The target was a barstar (barnase inhibitor) domain-containing protein from Streptomyces.

Target sequence: MTLDPRPLAPALAAAEEAGWGVVRLDLDGVRSKAALMRRCARALAAPEWFGGNWDALADVLADLSWLPEAPGRLLAVTSWRGYAAERPEDWDTLTEVLEGAADFWREQRERDGAPPLTVLLSA

Starting nanobody, numbered sequentially along the chain: DVQLQESGGGLVQAGGSLRLSCAASGSVDSFSVMGWWRQAPGKEREFVARINRYGRTTLADSVKGRFTISIDSAENTLALQMNRLKPEDTAVYYCFAYKYRTYWGQGTQVTVSS

Predicted complex (target, then binder):
């Protein structure tokens, strides 16, 4: 599964209209794994136990219980091209982790179940 | 590659109890989430319960108060204690484990007779 960039403004508008929670992961200026993890922690309001590694990020994305209740969540990744160019292997890992989390919540969703998580790469 | 094996299914009278187990080829403590889904004949799969690495549990409304999910690190298993079983609990129960992707077991049959 591969994330294709999509326009941000229409997605934000649709999420707001539907009452979805929005998490904005802005990667402007991010050029290291350590900086990426700090930005993820901030964007997700990660708990203090967040260890700043891929396993910890997967754990956070599979929980999200501390975020405001919503019928769905949009995780919008912005200003990502610089990081993707500078750290292509870590970028591949990040996208796989994000896609896995979206798939996890889709599989947990049922008529009265968990809210979906949608990941968007801004165009 | 992760392998999951369910056990403990069977035939039980309504009001009875069963305990399902799910053995994992990797450490159960390494997964972000483990849990159970079920599928009754002619119906779509439905969520039953999940537990995360930190012990937070979520149960479907239909089983809340009757089912308990737990991890036994010493036995390296995930368990589902099912009490006060009803005929509508009849289904194939599937174990799942999530770490970056979801792994599924092959299922174990639970049949609750009235």

All structures and binding outcomes described here were computed predictions, not measurements.

## Design 1: R50V and Y100R

In the starting binder, R50 in CDR2 hydrogen-bonded to target Q108, while Y100 in CDR3 bonded to target D55 and rested on A58 and V97. With both swaps the modelled interface improved, and this design became the parent.

Binder V50 and F47 now lay against target R111. R100 kept the contact with target V97 and took over the salt bridge to D55 from binder K99. Removing a positive charge near target R111 may have helped, though neither swap was tested alone.

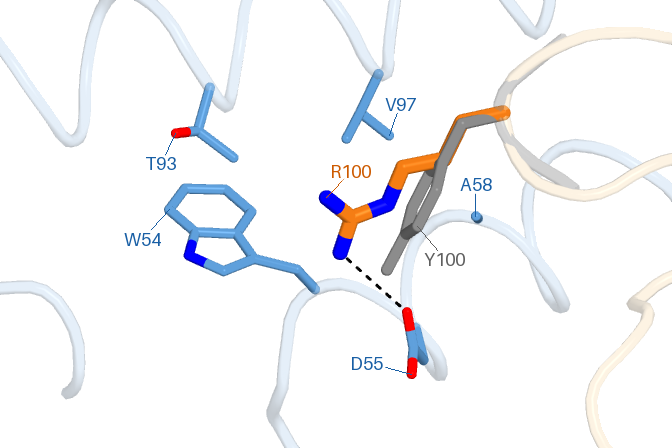
Y100R beside target D55, A58 and V97, with the old side chain gray, the new one orange and target residues blue. Each close-up shows one of several predicted models, with close polar atoms joined by dashes; the text follows the consensus of the predictions, so the two can differ.

## Design 2: F96I and Y98D

In CDR3, F96 only grazed target F104 and Q108, whereas Y98 lay against target A62, G100 and F104 and hydrogen-bonded to the backbone of G100 and A101. The modelled interface deteriorated sharply, leaving no reliable pose. A carboxylate was probably a poor substitute for a ring on this largely nonpolar patch.

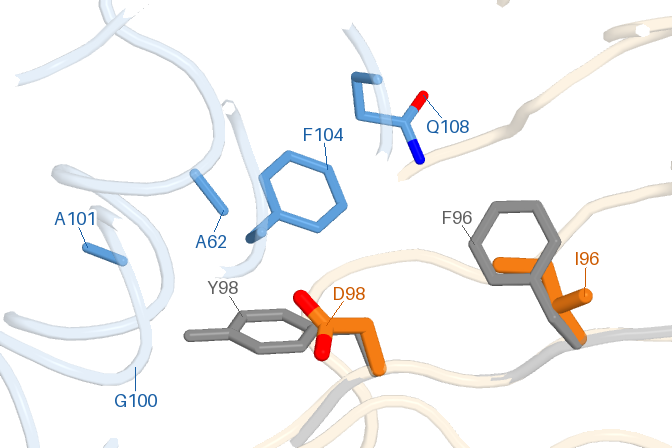
F96I and Y98D overlaid on the parent's pose, near target A62, G100, F104 and Q108.

## Design 3: Y98D and T102H

The same swap of binder Y98 was paired with one at T102, a hydrogen-bond partner of target E107. Again the modelled interface deteriorated greatly, and the binder could not be placed with confidence. Suspicion fell on the shared Y98D, although the histidine may have contributed.

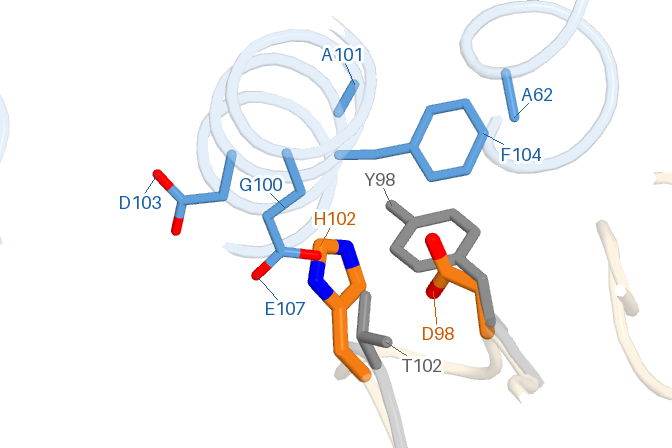
Y98D and T102H overlaid on the parent's pose, near target A62, F104 and E107.

## Design 4: V33I and Y54F

V33 in CDR1 touched target F104, and Y54 in CDR2 touched target W49 and hydrogen-bonded to D59. A large deterioration of the modelled interface followed. I33 still met target F104 and F54 still met W49, but the ring's contact with D59 was gone. The missing hydroxyl or the bulkier isoleucine could have mattered, yet the contacts hardly explained so large a loss.

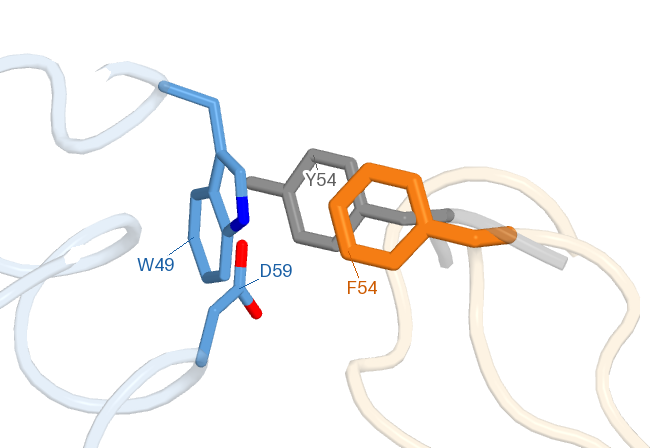
Y54F beside target W49 and D59.

## Design 5: F96R and Y98G

These swaps replaced two binder rings near target F104, one brushing it and the other seated against it. The modelled interface deteriorated severely, and no dependable pose emerged. Glycine presumably left the tyrosine's site empty, while arginine brought charge to a nonpolar surface.

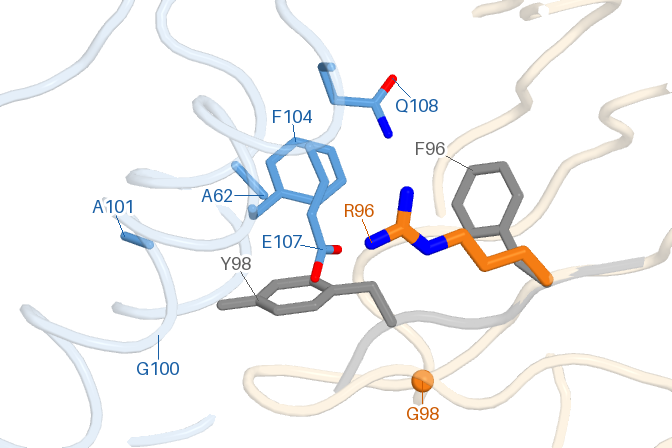
F96R and Y98G overlaid on the parent's pose, near target A62, F104 and Q108.

## Design 6: R56Y and Y98F

R56 in CDR2 formed a salt bridge with target D63, and binder Y98 bonded to the target backbone at G100 and A101. The modelled interface deteriorated. Y56 found no steady partner, while F98 kept the ring contacts but, lacking a hydroxyl, lost the hydrogen bonds. Either polar loss could have been responsible.

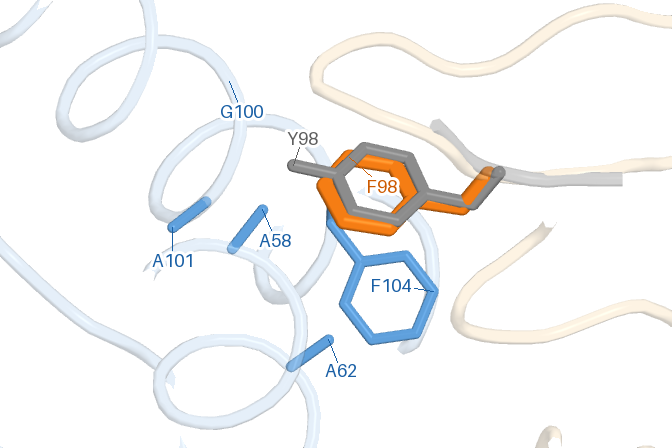
Y98F among target A62, G100, A101 and F104.

## Design 7: R56L and Y98S

Leucine replaced the arginine paired with target D63, and serine replaced the ring lying on target A62, G100 and F104. This time the modelled interface deteriorated steeply, with no trustworthy pose. Serine has a hydroxyl but was probably too short to stand in for tyrosine, and leucine could not form a salt bridge.

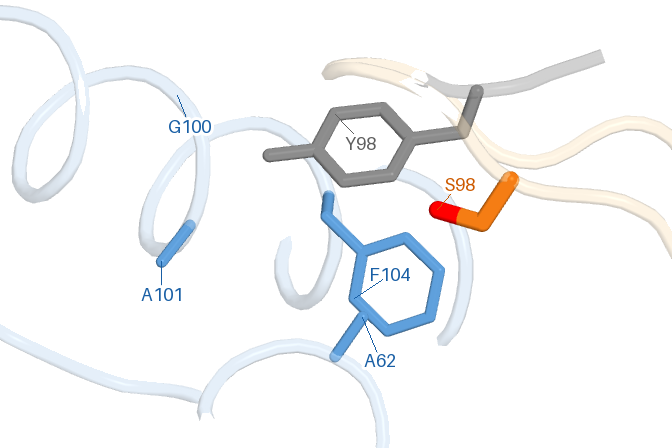
Y98S beside target A62, G100, A101 and F104.

## Design 8: R56G and R100K

Binder R56 and R100 paired with target D63 and D55 respectively, and R100 also touched V97. Swapping both made the modelled interface deteriorate markedly. G56 held no lasting contact, and K100 merely brushed target G100. Both salt bridges vanished, suggesting that positive charge alone did not reproduce arginine's fit at position 100.

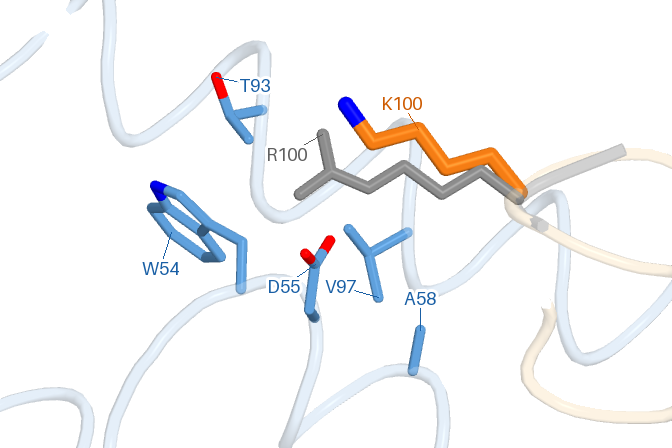
R100K near target W54, D55 and V97.

## Design 9: R53G and T102N

R53 in CDR2 made a salt bridge with target D59, and T102 in CDR3 hydrogen-bonded to target E107. The modelled interface improved greatly, and both swaps were carried forward in a new parent.

G53 had no steady contact, but N102 bonded to the backbone of target D103 and leaned on E107. Binder F47, F96 and R100 gained contacts with target E110, F104 and W54 respectively. Binder Y54 let go of target D59, so that bond was dispensable here. The binder may have settled more closely against the target's helices, through either swap or both.

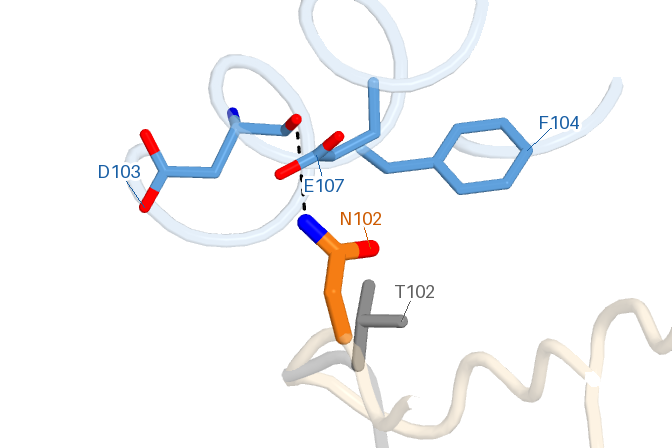
T102N beside target D103, F104 and E107.

## Design 10: R100K and N102D

In the new parent, R100 engaged target W54 and D55, while N102 engaged target D103 and E107. The modelled interface deteriorated heavily, and the pose became uncertain. Unlike asparagine, aspartate has no side-chain donor for a backbone carbonyl, and its acidic neighbours probably repelled it. Lysine may have added to the loss.

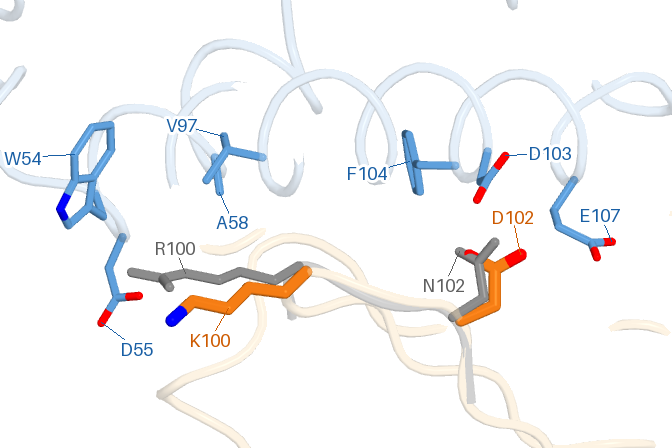
R100K and N102D overlaid on the parent's pose, near target W54, D55, D103 and E107.

## Design 11: Y98F and R100F

Phenylalanine replaced both Y98, bonded to the target backbone, and R100, which met target W54 and D55. The modelled interface was essentially unchanged, and the parent was retained.

F98 kept its packing without the hydrogen bonds, and F100 spread over target W54, D55, A58 and V97. Binder K99 gained contacts with target D55 and a salt bridge to D59, while binder F47 left target E110. The gains plausibly offset the lost bonds.

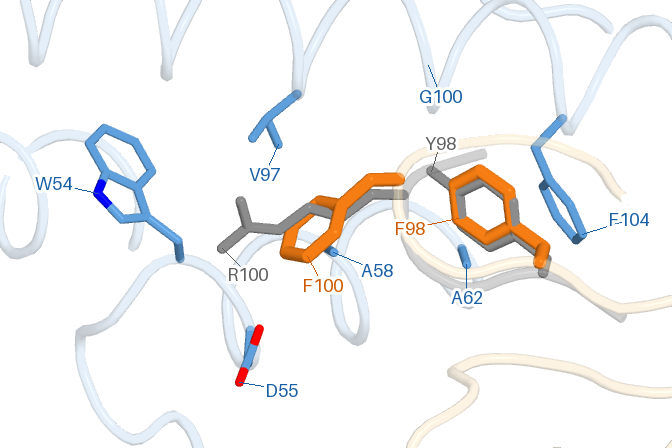
Y98F and R100F among target W54, D55, A62, V97 and F104.

## Design 12: V50R and N102S

Binder V50 rested on target R111, and N102 spanned target D103 and E107. The result was a much poorer modelled interface. The restored R50 bonded to target Q108 and formed a salt bridge with D112, but S102 had no steady partner and binder F47 lost target E110. These losses apparently outweighed the added polar contacts.

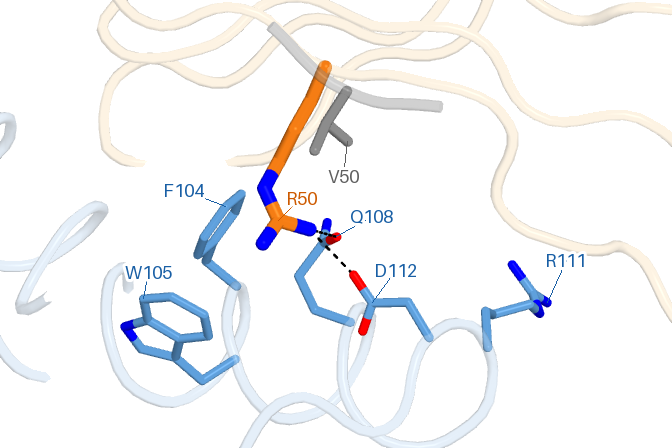
V50R near target Q108, R111 and D112.

## Design 13: T58R and N102L

T58 in CDR2 only skimmed target R111, while N102 bonded to the backbone of target D103. The modelled interface deteriorated drastically and yielded no credible pose. Leucine resembles asparagine in size but lacks its hydrogen-bonding amide, and the new arginine may have been repelled by target R111.

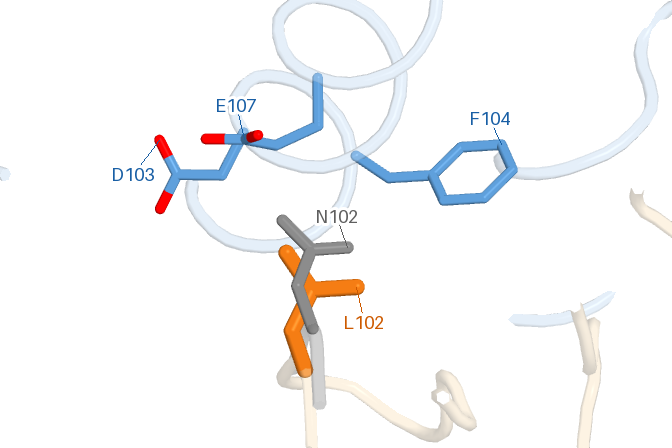
N102L beside target D103, F104 and E107.

## Design 14: T58L and R100A

Here the threonine near target R111 was swapped along with the arginine lying against target W54 and D55. The deterioration of the modelled interface was large, and the binder's placement was unresolved. Alanine probably could supply neither the packing nor the salt bridge, while the leucine's share remained unknown.

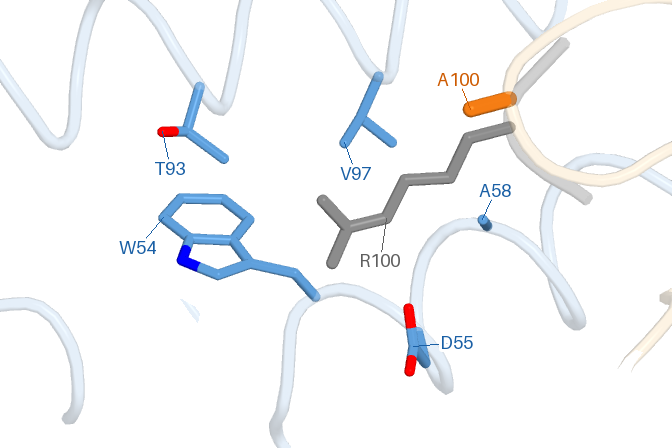
R100A overlaid on the parent's pose, near target W54, D55 and V97.

## Design 15: Y98L and R100D

Binder Y98 covered target A62, G100 and F104, and R100 paired with target D55. With both replaced, the modelled interface deteriorated sharply, and no pose could be trusted. Aspartate likely set like charges together, and branched leucine may have fitted poorly where a flat ring had been.

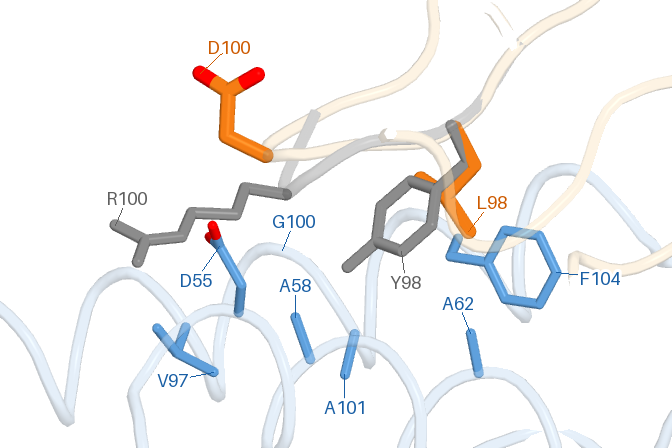
Y98L and R100D overlaid on the parent's pose, near target D55, A62, V97 and F104.

## Design 16: R100Y and N102T

The starting residues returned in place of R100, on target W54 and D55, and N102, on target D103 and E107. The modelled interface deteriorated greatly.

Y100 bonded to target D55 and touched A58 and V97, and T102 bonded to target E107. The D55 salt bridge and D103 backbone bond were lost, as were the contacts of binder F47 and F96 with target E110 and F104. Because G53 remained, that glycine seemed insufficient to sustain the parent's advantage.

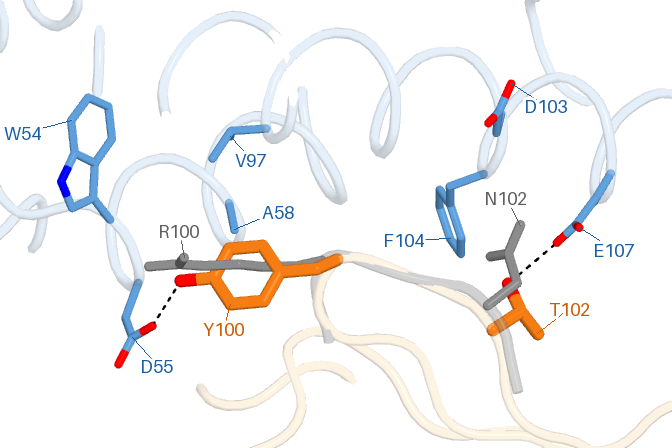
R100Y and N102T among target W54, D55, D103 and E107.

## Design 17: R56T and R100V

Short, branched side chains replaced the arginines paired with target D63 and D55. The modelled interface fell far below the parent's. T56 made no stable contact, and V100 touched only target E96. Binder K99 picked up target D55 and D59, apparently too little to compensate.

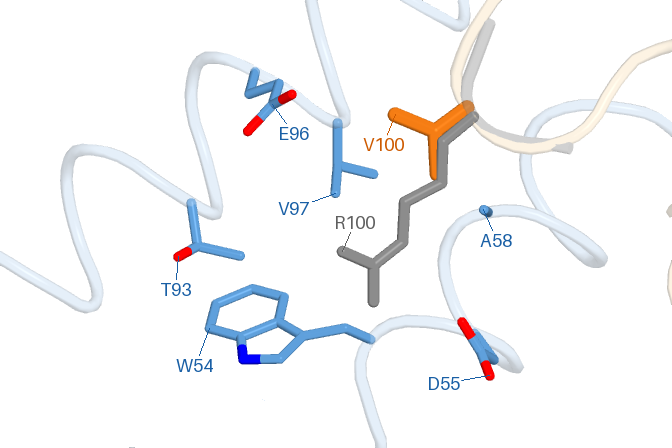
R100V near target W54, D55, E96 and V97.

## What the predictions favored

Design 9 was the best overall, carrying R50V, R53G, Y100R and T102N. Its interface was confidently modelled and much improved over the start.

Final sequence: DVQLQESGGGLVQAGGSLRLSCAASGSVDSFSVMGWWRQAPGKEREFVAVINGYGRTTLADSVKGRFTISIDSAENTLALQMNRLKPEDTAVYYCFAYKRRNYWGQGTQVTVSS

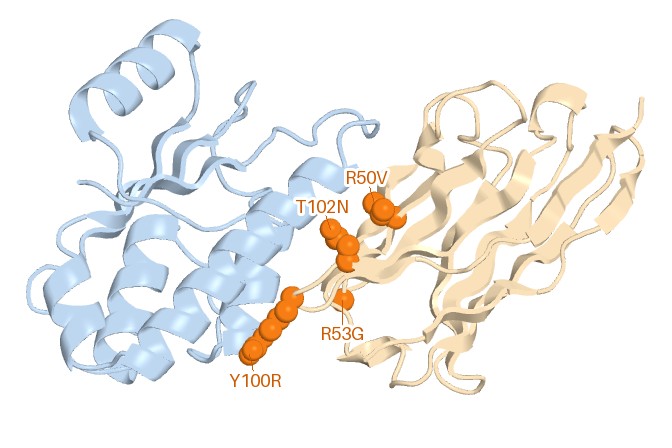
The final complex, with the target pale blue, the binder pale orange and side chains that differ from the start as orange spheres.

The predictions favored a binder anchored by CDR3, although swaps always came in pairs and individual preferences remain inferences. Position 98 called for an aromatic ring against target A62, G100 and F104, preferably tyrosine for its backbone bonds. Position 100 suited arginine, spanning target W54 and D55, with phenylalanine comparable alongside Y98F. Position 102 favored asparagine, bonded to the backbone of target D103.

In CDR2, the favored combination was valine at 50 against target R111, glycine at 53, tyrosine at 54 on target W49 and arginine at 56 paired with target D63. Binder S32 and V33 added contacts with target D59 and F104, while framework W37, R45 and F47 met the target between E107 and R111.

The predictions disfavored aspartate at binder positions 98, 100 or 102 on this acidic target, along with nonaromatic residues at 98, lysine or small residues at 100, and loss of the arginine at 56.